Tuning an antibody against an AsnC family regulator

The target is an AsnC family transcriptional regulator from Tropicimonas, possibly just one domain of the protein. The site is a patch of strands and adjoining loops, and the binder is an antibody Fv made of VH and VL chains. All structures here are models, so every effect on binding is a prediction, not a measurement.

Target sequence: MSQCVFVQIRCAPGTTYEVADAIALREIHSELYSTSGEFDLMLKLYIPEGEDVGHFINENVASVENIQRTLTTMTFRAF

Starting design: VH: EVQLQESGAELMKPGASVKISCKATGYTFTDYFMEWIKQRPGHSLEWIGEILPLTGFIYYNEKVKGKVTFTADASSNTAYMQLSSLTSEDSAVYYCARIDKDNVYWGQGTTLTVSS VL: DIELTQSPATLSVTPGDSVSLSCRASQSVRKFLHWYQQKSHESPRLLIKYANILDSGIPSRFSGSGSGTDFTLSINSVETEDFGVYFCQQDLGNQYTFGGGTKLDIK

This is the structural model for those sequences.
Amino acid sequence: MSQCVFVQIRCAPGTTYEVADAIALREIHSELYSTSGEFDLMLKLYIPEGEDVGHFINENVASVENIQRTLTTMTFRAF
Amino acid sequence: EVQLQESGAELMKPGASVKISCKATGYTFTDYFMEWIKQRPGHSLEWIGEILPLTGFIYYNEKVKGKVTFTADASSNTAYMQLSSLTSEDSAVYYCARIDKDNVYWGQGTTLTVSS
Amino acid sequence: DIELTQSPATLSVTPGDSVSLSCRASQSVRKFLHWYQQKSHESPRLLIKYANILDSGIPSRFSGSGSGTDFTLSINSVETEDFGVYFCQQDLGNQYTFGGGTKLDIK
């Protein structure tokens, strides 16, 4: 059973669409929304069971060129 | 207007603990990281870490792990940094700052002097 | 840790001169490099953000360039108010690193 996490993403100024396109090309099970505030994007990410969360995010998300930083929120239960 | 107001200068003895405060006005305190930065006389700036008051998320510079504790009080819009087991190496000016992609705001600095 | 190396350590100039200050990163910080000015007994002041974007209210004689590992702060026609220390700072990821500073002195 996959684990769900939320990843908030801060992009370089003016690059939010470029980052969103790059994430869409990753072919990972996810949903992506633009947001206001300190972060520009909210990524809902489904991580395969047994995967290292930090490693998965570093390889599939944080590697995108115009991502400045991320903040991951772990989840416990869906309602 | 955004303001970060730090507590006053501190003169401390080695081995003591001190708590420096940073009161934020002019913005929604809980929504932004508060950064803490150290500057020894004649030295560059050294990042200590950050707290996100909304969630209590904290990230410490590995070099200061075990020395420093961050807290935040949303009811008073105040962030705190506690330094423990003080030594002369802790004598510095300590800044709080809000740094985001659009804006940067610095506190006025708190001078800490640790002497026998 | 990403190290930032600034050079020269000190630069002595006459008002009216044009100068360039260097900042080198030990690994790529892409464009996430910023420049600050600090005068004696003052908090740092942001000058340039994201390598080449002038912060609001900063005089146009300041400019920044570079990306990756090599960055430059330029001051065209230095004024007496420009003397002080200049720091570069990177914030790629979740850690902040500052350079050692370049002191700009009057000759």

Numbering runs sequentially along each chain. Binder residues carry a VH or VL label, and unlabelled residues belong to the target. Initially VH meets Glu38, Phe39 and Asp40 and reaches Arg69 and Leu71, while VL covers Ala12, Pro13 and the stretch from Glu65 to Arg69. Each trial modifies the working design, the best so far, and is compared with it.

Trial 1. What does VL F32L do? This CDR-L1 phenylalanine rests against Ala12, Ile67 and Gln68.

Result: Predicted binding is much weaker, and no reliable complex emerges. Leucine is also hydrophobic, but probably cannot fill the space as a broad, flat ring does.

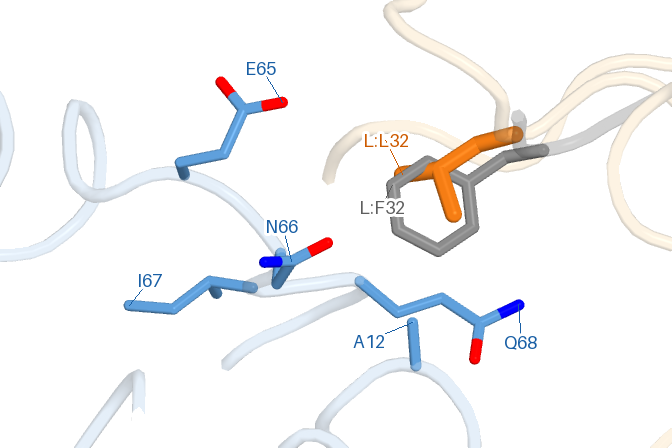
VL F32L near target Ala12, Ile67 and Gln68, with the old side chain gray, the new one orange and target residues blue. Only one of the repeated predictions is pictured each time, with dashes for its possible hydrogen bonds; the text counts only contacts that most of the models share.

Trial 2. How do VH Y32F, VH F57R and VL L92G fare together? VH Tyr32 lies against Glu38, VH Phe57 covers Leu71, and VL Leu92 grazes Ile67 and Gln68.

Result: The variant scores far below the working design and cannot be placed with confidence. Arginine seems a poor partner for nonpolar Leu71, but any of the substitutions could be responsible.

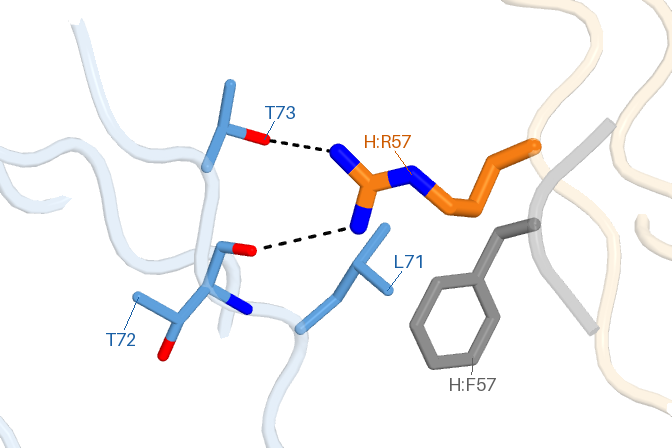
VH F57R with target Leu71, Thr72 and Thr73.

Trial 3. What happens with VH E50W? The glutamate, in CDR-H2, forms a salt bridge with Arg69.

Result: The calculation disfavors it. Tryptophan only brushes Leu71, and Arg69 exchanges its hydrogen bond with VL Asn94 for bonds to VL Tyr96 and the VL Gly93 backbone. These neutral partners apparently cannot replace an opposite charge.

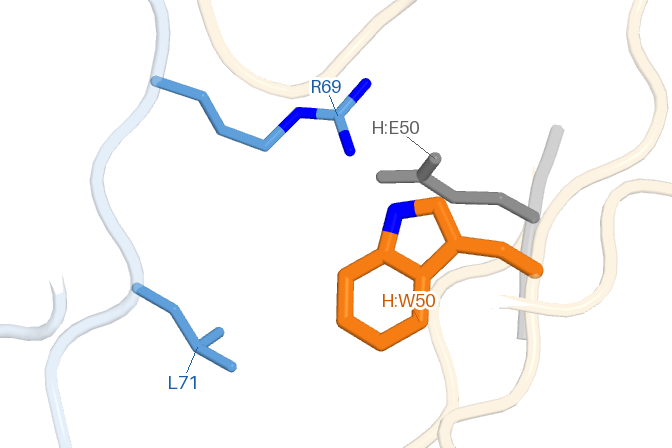
VH E50W with target Arg69 and Leu71.

Trial 4. What about VH Y32E, replacing the CDR-H1 ring that leans on Glu38?

Result: Predicted binding is essentially unchanged, and tyrosine stays. The glutamate puts a like charge near Glu38, and VL Tyr50 loses its hydrogen bond to Gln68. That neither carries a clear cost suggests the ring and that bond contribute little.

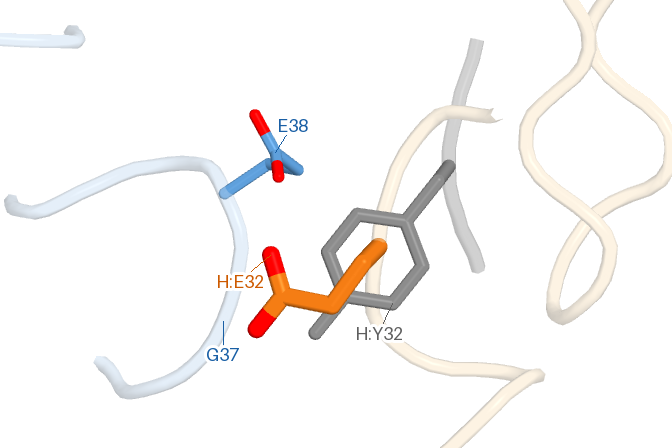
VH Y32E with target Gly37 and Glu38.

Trial 5. What follows from VL Y50H, G93W and N94Q? VL Tyr50 sits on Pro13 and hydrogen-bonds to Gln68, VL Gly93 pairs backbone to backbone with Gln68, and VL Asn94 bonds to Arg69.

Result: This set is strongly disfavored, leaving no trustworthy binding geometry. Tryptophan may crowd the close backbone pairing in CDR-L3, though its effect cannot be separated from the others.

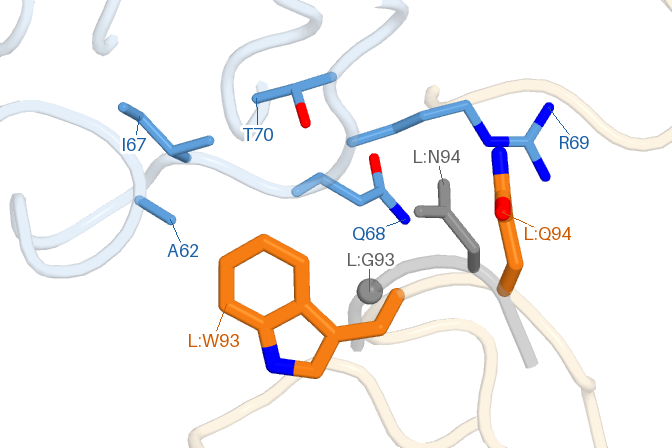
VL G93W and N94Q near target Gln68, Arg69 and Thr70.

Trial 6. How do VL K31P, Y50M and G93R compare? VL Lys31 lightly touches Ala12 and Asn66, VL Tyr50 contacts Pro13 and Gln68, and VL Gly93 meets the Gln68 backbone.

Result: Predicted binding is far weaker, again without a dependable model of the complex. Proline could distort CDR-L1, methionine offers Pro13 no ring, and arginine adds bulk where there was none. Which matters most is unresolved.

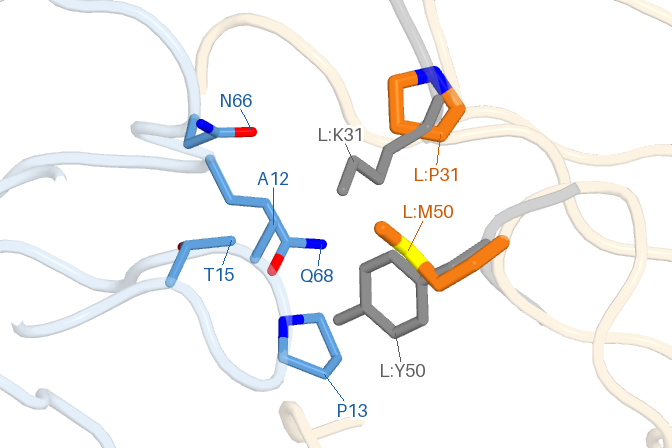
VL Y50M and K31P near target Ala12, Pro13, Asn66 and Gln68.

Trial 7. What is the effect of VH D31N with VL Y50L and Y96F? VH Asp31 skims Glu38, VL Tyr50 engages Pro13 and Gln68, and VL Tyr96 just reaches Arg69.

Result: The combination scores below the working design. VH Asn31 gains a backbone bond with Glu38, VL Leu50 keeps Pro13 but cannot bond to Gln68, and VL Phe96 has no consistent partner. Leucine may cover proline less well than a ring, but that is not tested alone.

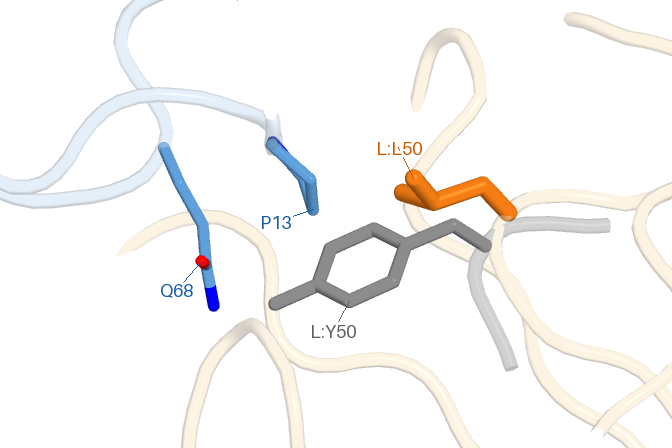
VL Y50L with target Pro13 and Gln68.

Trial 8. What does VH D31S do, given the aspartate's faint contact with Glu38?

Result: It scores about level with the working design and is not adopted. Serine makes a backbone-to-backbone bond with Glu38, and VL Leu92 settles against Gln68. The added contacts bring no clear predicted gain.

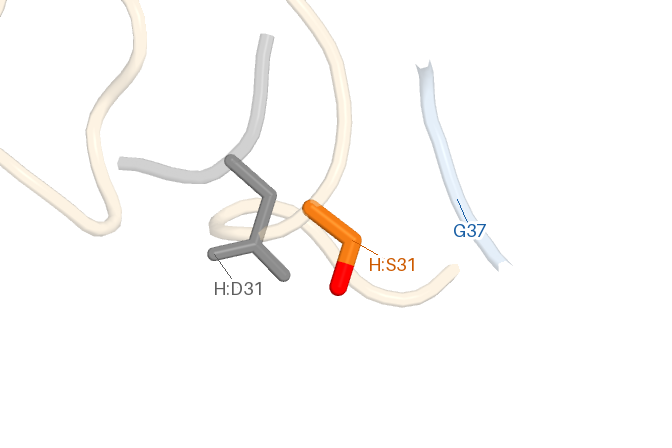
VH D31S beside target Gly37.

Trial 9. What happens when VH Y32G removes the side chain lying against Glu38?

Result: Predicted binding is stronger, and this becomes the working design. Glycine hardly touches Glu38, which now forms a salt bridge with VH Arg98 in CDR-H3. Removing the ring plausibly lets these charges meet, whereas glutamate here would have competed for the arginine. VL Arg30 also reaches the Ala62 backbone and VL Phe32 meets Asn66, while the side chains of VL Tyr50 and Asp91 let go of Gln68.

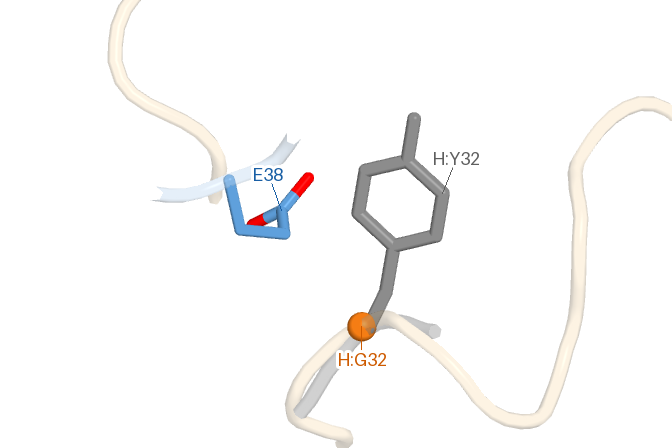
VH Y32G with target Glu38.

Trial 10. How does VL D91T fare? This CDR-L3 aspartate now bonds to Gln68 only through its backbone.

Result: The calculation favors it, and it is carried forward. The backbone bond persists, VL Tyr96 gains a bond to Arg69, and VL Phe32 slips off Asn66. A neutral, polar threonine may be easier to bury beside glutamine than a carboxylate with no salt bridge.

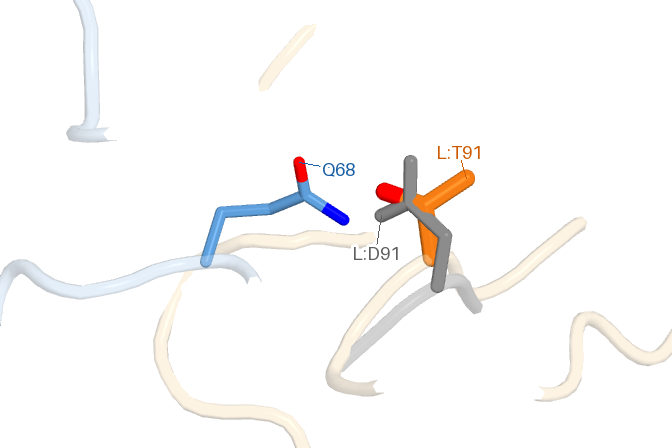
VL D91T with target Gln68.

Trial 11. What comes of VH G32Y, VH Y59E and VL F32W? VH Gly32 is barely in contact with Glu38, VH Tyr59 has no regular partner, and VL Phe32 lies on Ala12, Ile67 and Gln68.

Result: The variant falls far below the working design. Tyrosine returns to Glu38 and the VH Arg98 salt bridge disappears, mirroring trial 9. VH Glu59 finds no partner, VL Trp32 misses Ile67, and VL Arg30 loses the Ala62 and Val64 backbone. Both new rings may contribute to the drop.

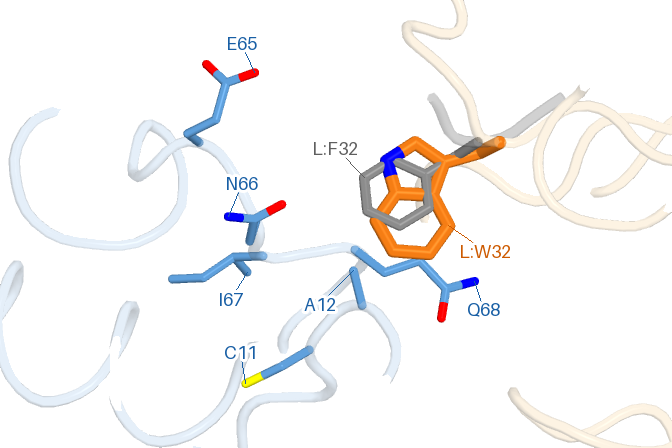
VL F32W near target Ala12, Ile67 and Gln68.

Trial 12. What about VH R98K with VL R30W and K31F? VH Arg98 pairs with Glu38, VL Arg30 bonds to the backbone of Ala62, Val64, Glu65 and Ile67, and VL Lys31 bonds to Asn66.

Result: Much weaker binding is predicted. VH Lys98 preserves the salt bridge, though VH Asp100 now lies near the like-charged Glu38. VL Trp30 rests on Ser63 through Glu65, and VL Phe31 on Ala12 and Asn66. Trading hydrogen bonds for packing is a likely cost, since exposed backbone carbonyls need donors.

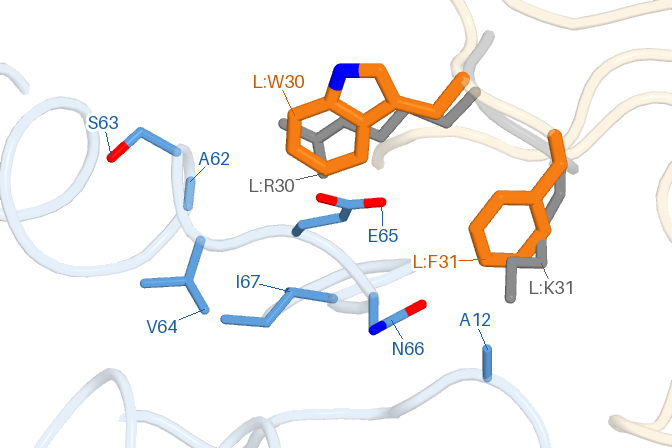
VL R30W and K31F with target Ala12 and Ala62 through Ile67.

Trial 13. How do VH Y59F, VL L92Y and VL Y96S perform? VH Tyr59 makes no lasting contact, VL Leu92 lies against Gln68, and VL Tyr96 bonds to Arg69.

Result: The set scores above the working design, and all three are kept. VH Phe59 grazes Arg69 and Leu71, VL Tyr92 stays on Gln68, and VL Ser96 gives up Arg69. Elsewhere, VH Lys101 gains Pro13 and the Cys11 backbone, and VL Arg30 adds the Ser63 backbone. The Fv may seat more closely, but no single substitution can take the credit.

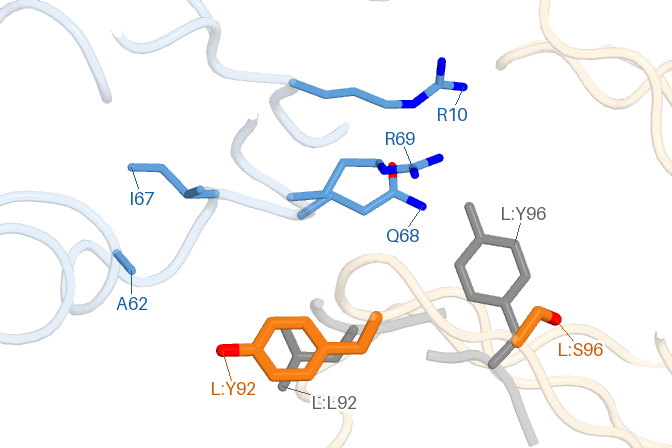
VL L92Y and Y96S near target Arg10, Gln68 and Arg69.

Trial 14. What does a hydroxyl do in VH F33Y? The CDR-H1 phenylalanine nestles against Glu38, Phe39 and Arg69.

Result: Predicted binding is weaker. Tyrosine keeps Glu38 but loses Phe39 and Arg69, suggesting that the hydroxyl pushes the ring out of a snug position.

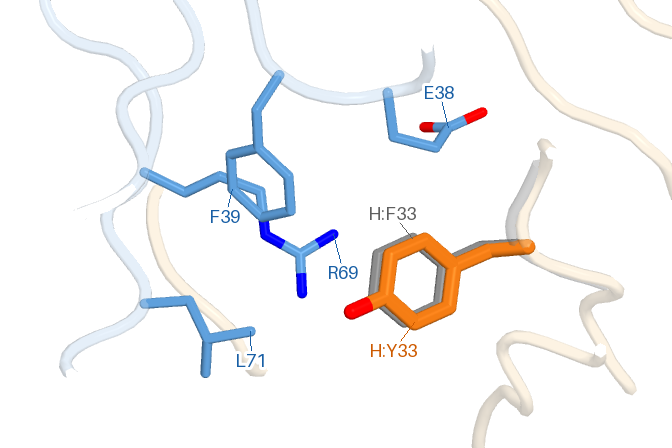
VH F33Y with target Glu38, Phe39, Arg69 and Leu71.

Trial 15. What is the effect of VL N94A? The asparagine hydrogen-bonds to Arg69 and the Thr70 backbone.

Result: It is heavily disfavored by the calculation. Alanine scarcely reaches Arg69 and has no amide to make either bond, which probably loosens CDR-L3 from the target strand.

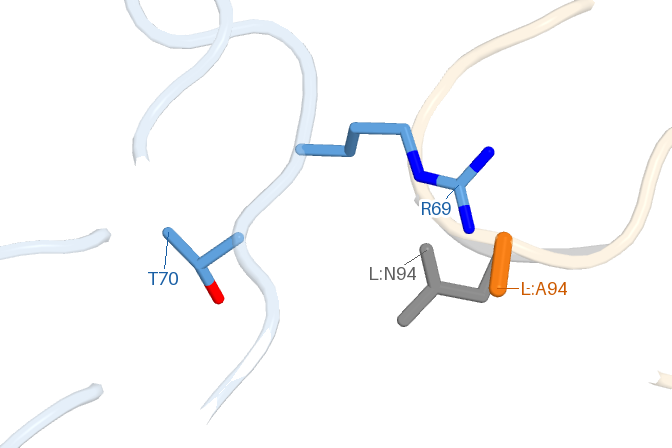
VL N94A with target Arg69 and Thr70.

Trial 16. How do VH G32L, VH D100P and VL R30N fare? VH Gly32 brushes Glu38 and VH Asp100 brushes Arg10. VL Arg30 bonds along the backbone from Ala62 to Glu65 and at Ile67, and forms a salt bridge with Glu65.

Result: The design scores lower. VH Leu32 meets Gly37 and Glu38, VH Pro100 remains marginal, and VH Lys101 moves from Cys11 and Pro13 to the Gly37 backbone. VL Asn30 retains only a light touch on Glu65. Its shorter reach and missing charge are plausible causes, though not isolated.

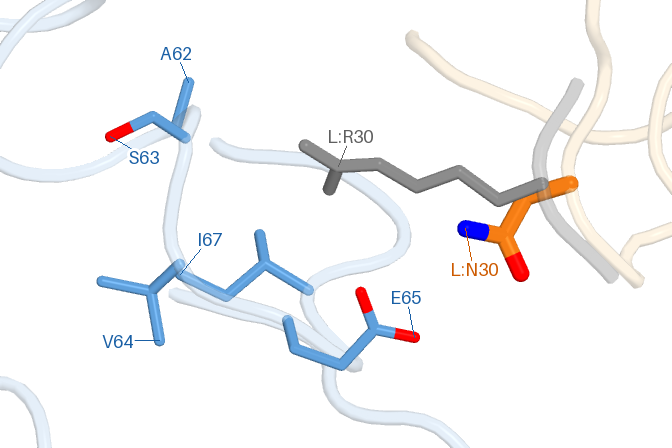
VL R30N with target Ala62 through Glu65 and Ile67.

Trial 17. What happens with VL N94R, replacing the amide that holds Arg69 and the Thr70 backbone?

Result: Predicted binding is much weaker, and no convincing complex forms. Arginine is long and would bring positive charge toward Arg69. Together with the alanine result, this suggests the position needs a compact, neutral hydrogen-bonding group.

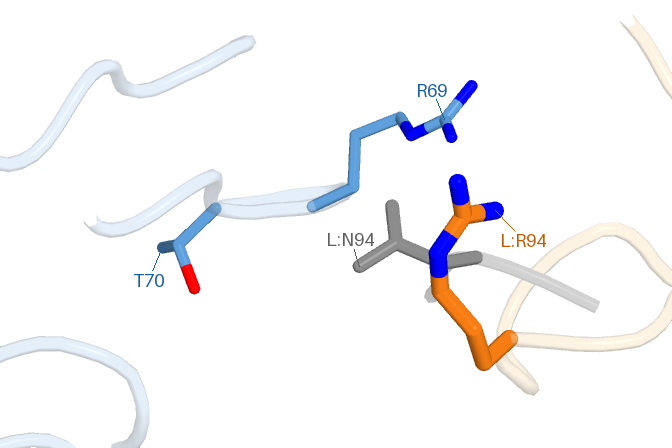
VL N94R laid onto the earlier design's pose, with target Arg69 and Thr70.

The best design is the one from trial 13, carrying VH Y32G and Y59F with VL D91T, L92Y and Y96S. It scores far above the start, and its interface is modelled with confidence.

Final design: VH: EVQLQESGAELMKPGASVKISCKATGYTFTDGFMEWIKQRPGHSLEWIGEILPLTGFIFYNEKVKGKVTFTADASSNTAYMQLSSLTSEDSAVYYCARIDKDNVYWGQGTTLTVSS VL: DIELTQSPATLSVTPGDSVSLSCRASQSVRKFLHWYQQKSHESPRLLIKYANILDSGIPSRFSGSGSGTDFTLSINSVETEDFGVYFCQQTYGNQSTFGGGTKLDIK

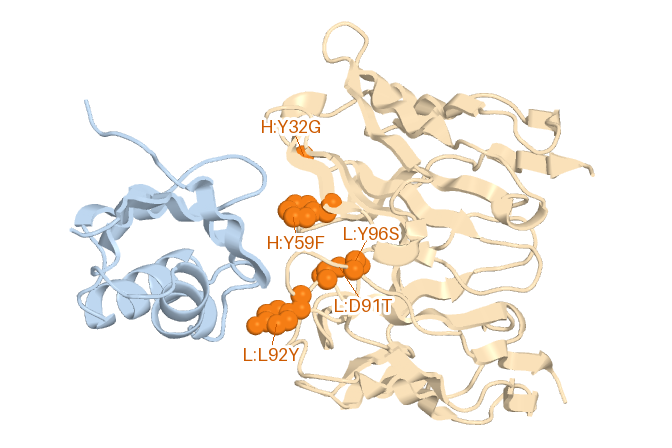
The whole final complex, with the target pale blue, the binder pale orange and side chains that differ from the start as orange spheres.

For this target, the predictions favor complementary charges: VH Glu50 for Arg69, VH Arg98 for Glu38 and VH Lys101 for Asp40, with glycine at VH 32 apparently leaving room for the Glu38 pairing. They favor phenylalanine at VH 33, against Glu38, Phe39 and Arg69, and at VL 32, against Ala12, Ile67 and Gln68. Along the strand from Gln68 to Thr70, they prefer compact polar residues, VL Thr91 and Asn94.

Support for VL Arg30 as a long donor to the backbone around Glu65, for VL Gly93 beside Gln68, and for rings at VH 57 and VL 50 over Leu71 and Pro13 is less direct, because these changed only in combinations. The calculations argue against resizing the VL 32 ring, adding a hydroxyl at VH 33, giving up the Arg69 salt bridge, and either trimming VL Asn94 or making it long and positive.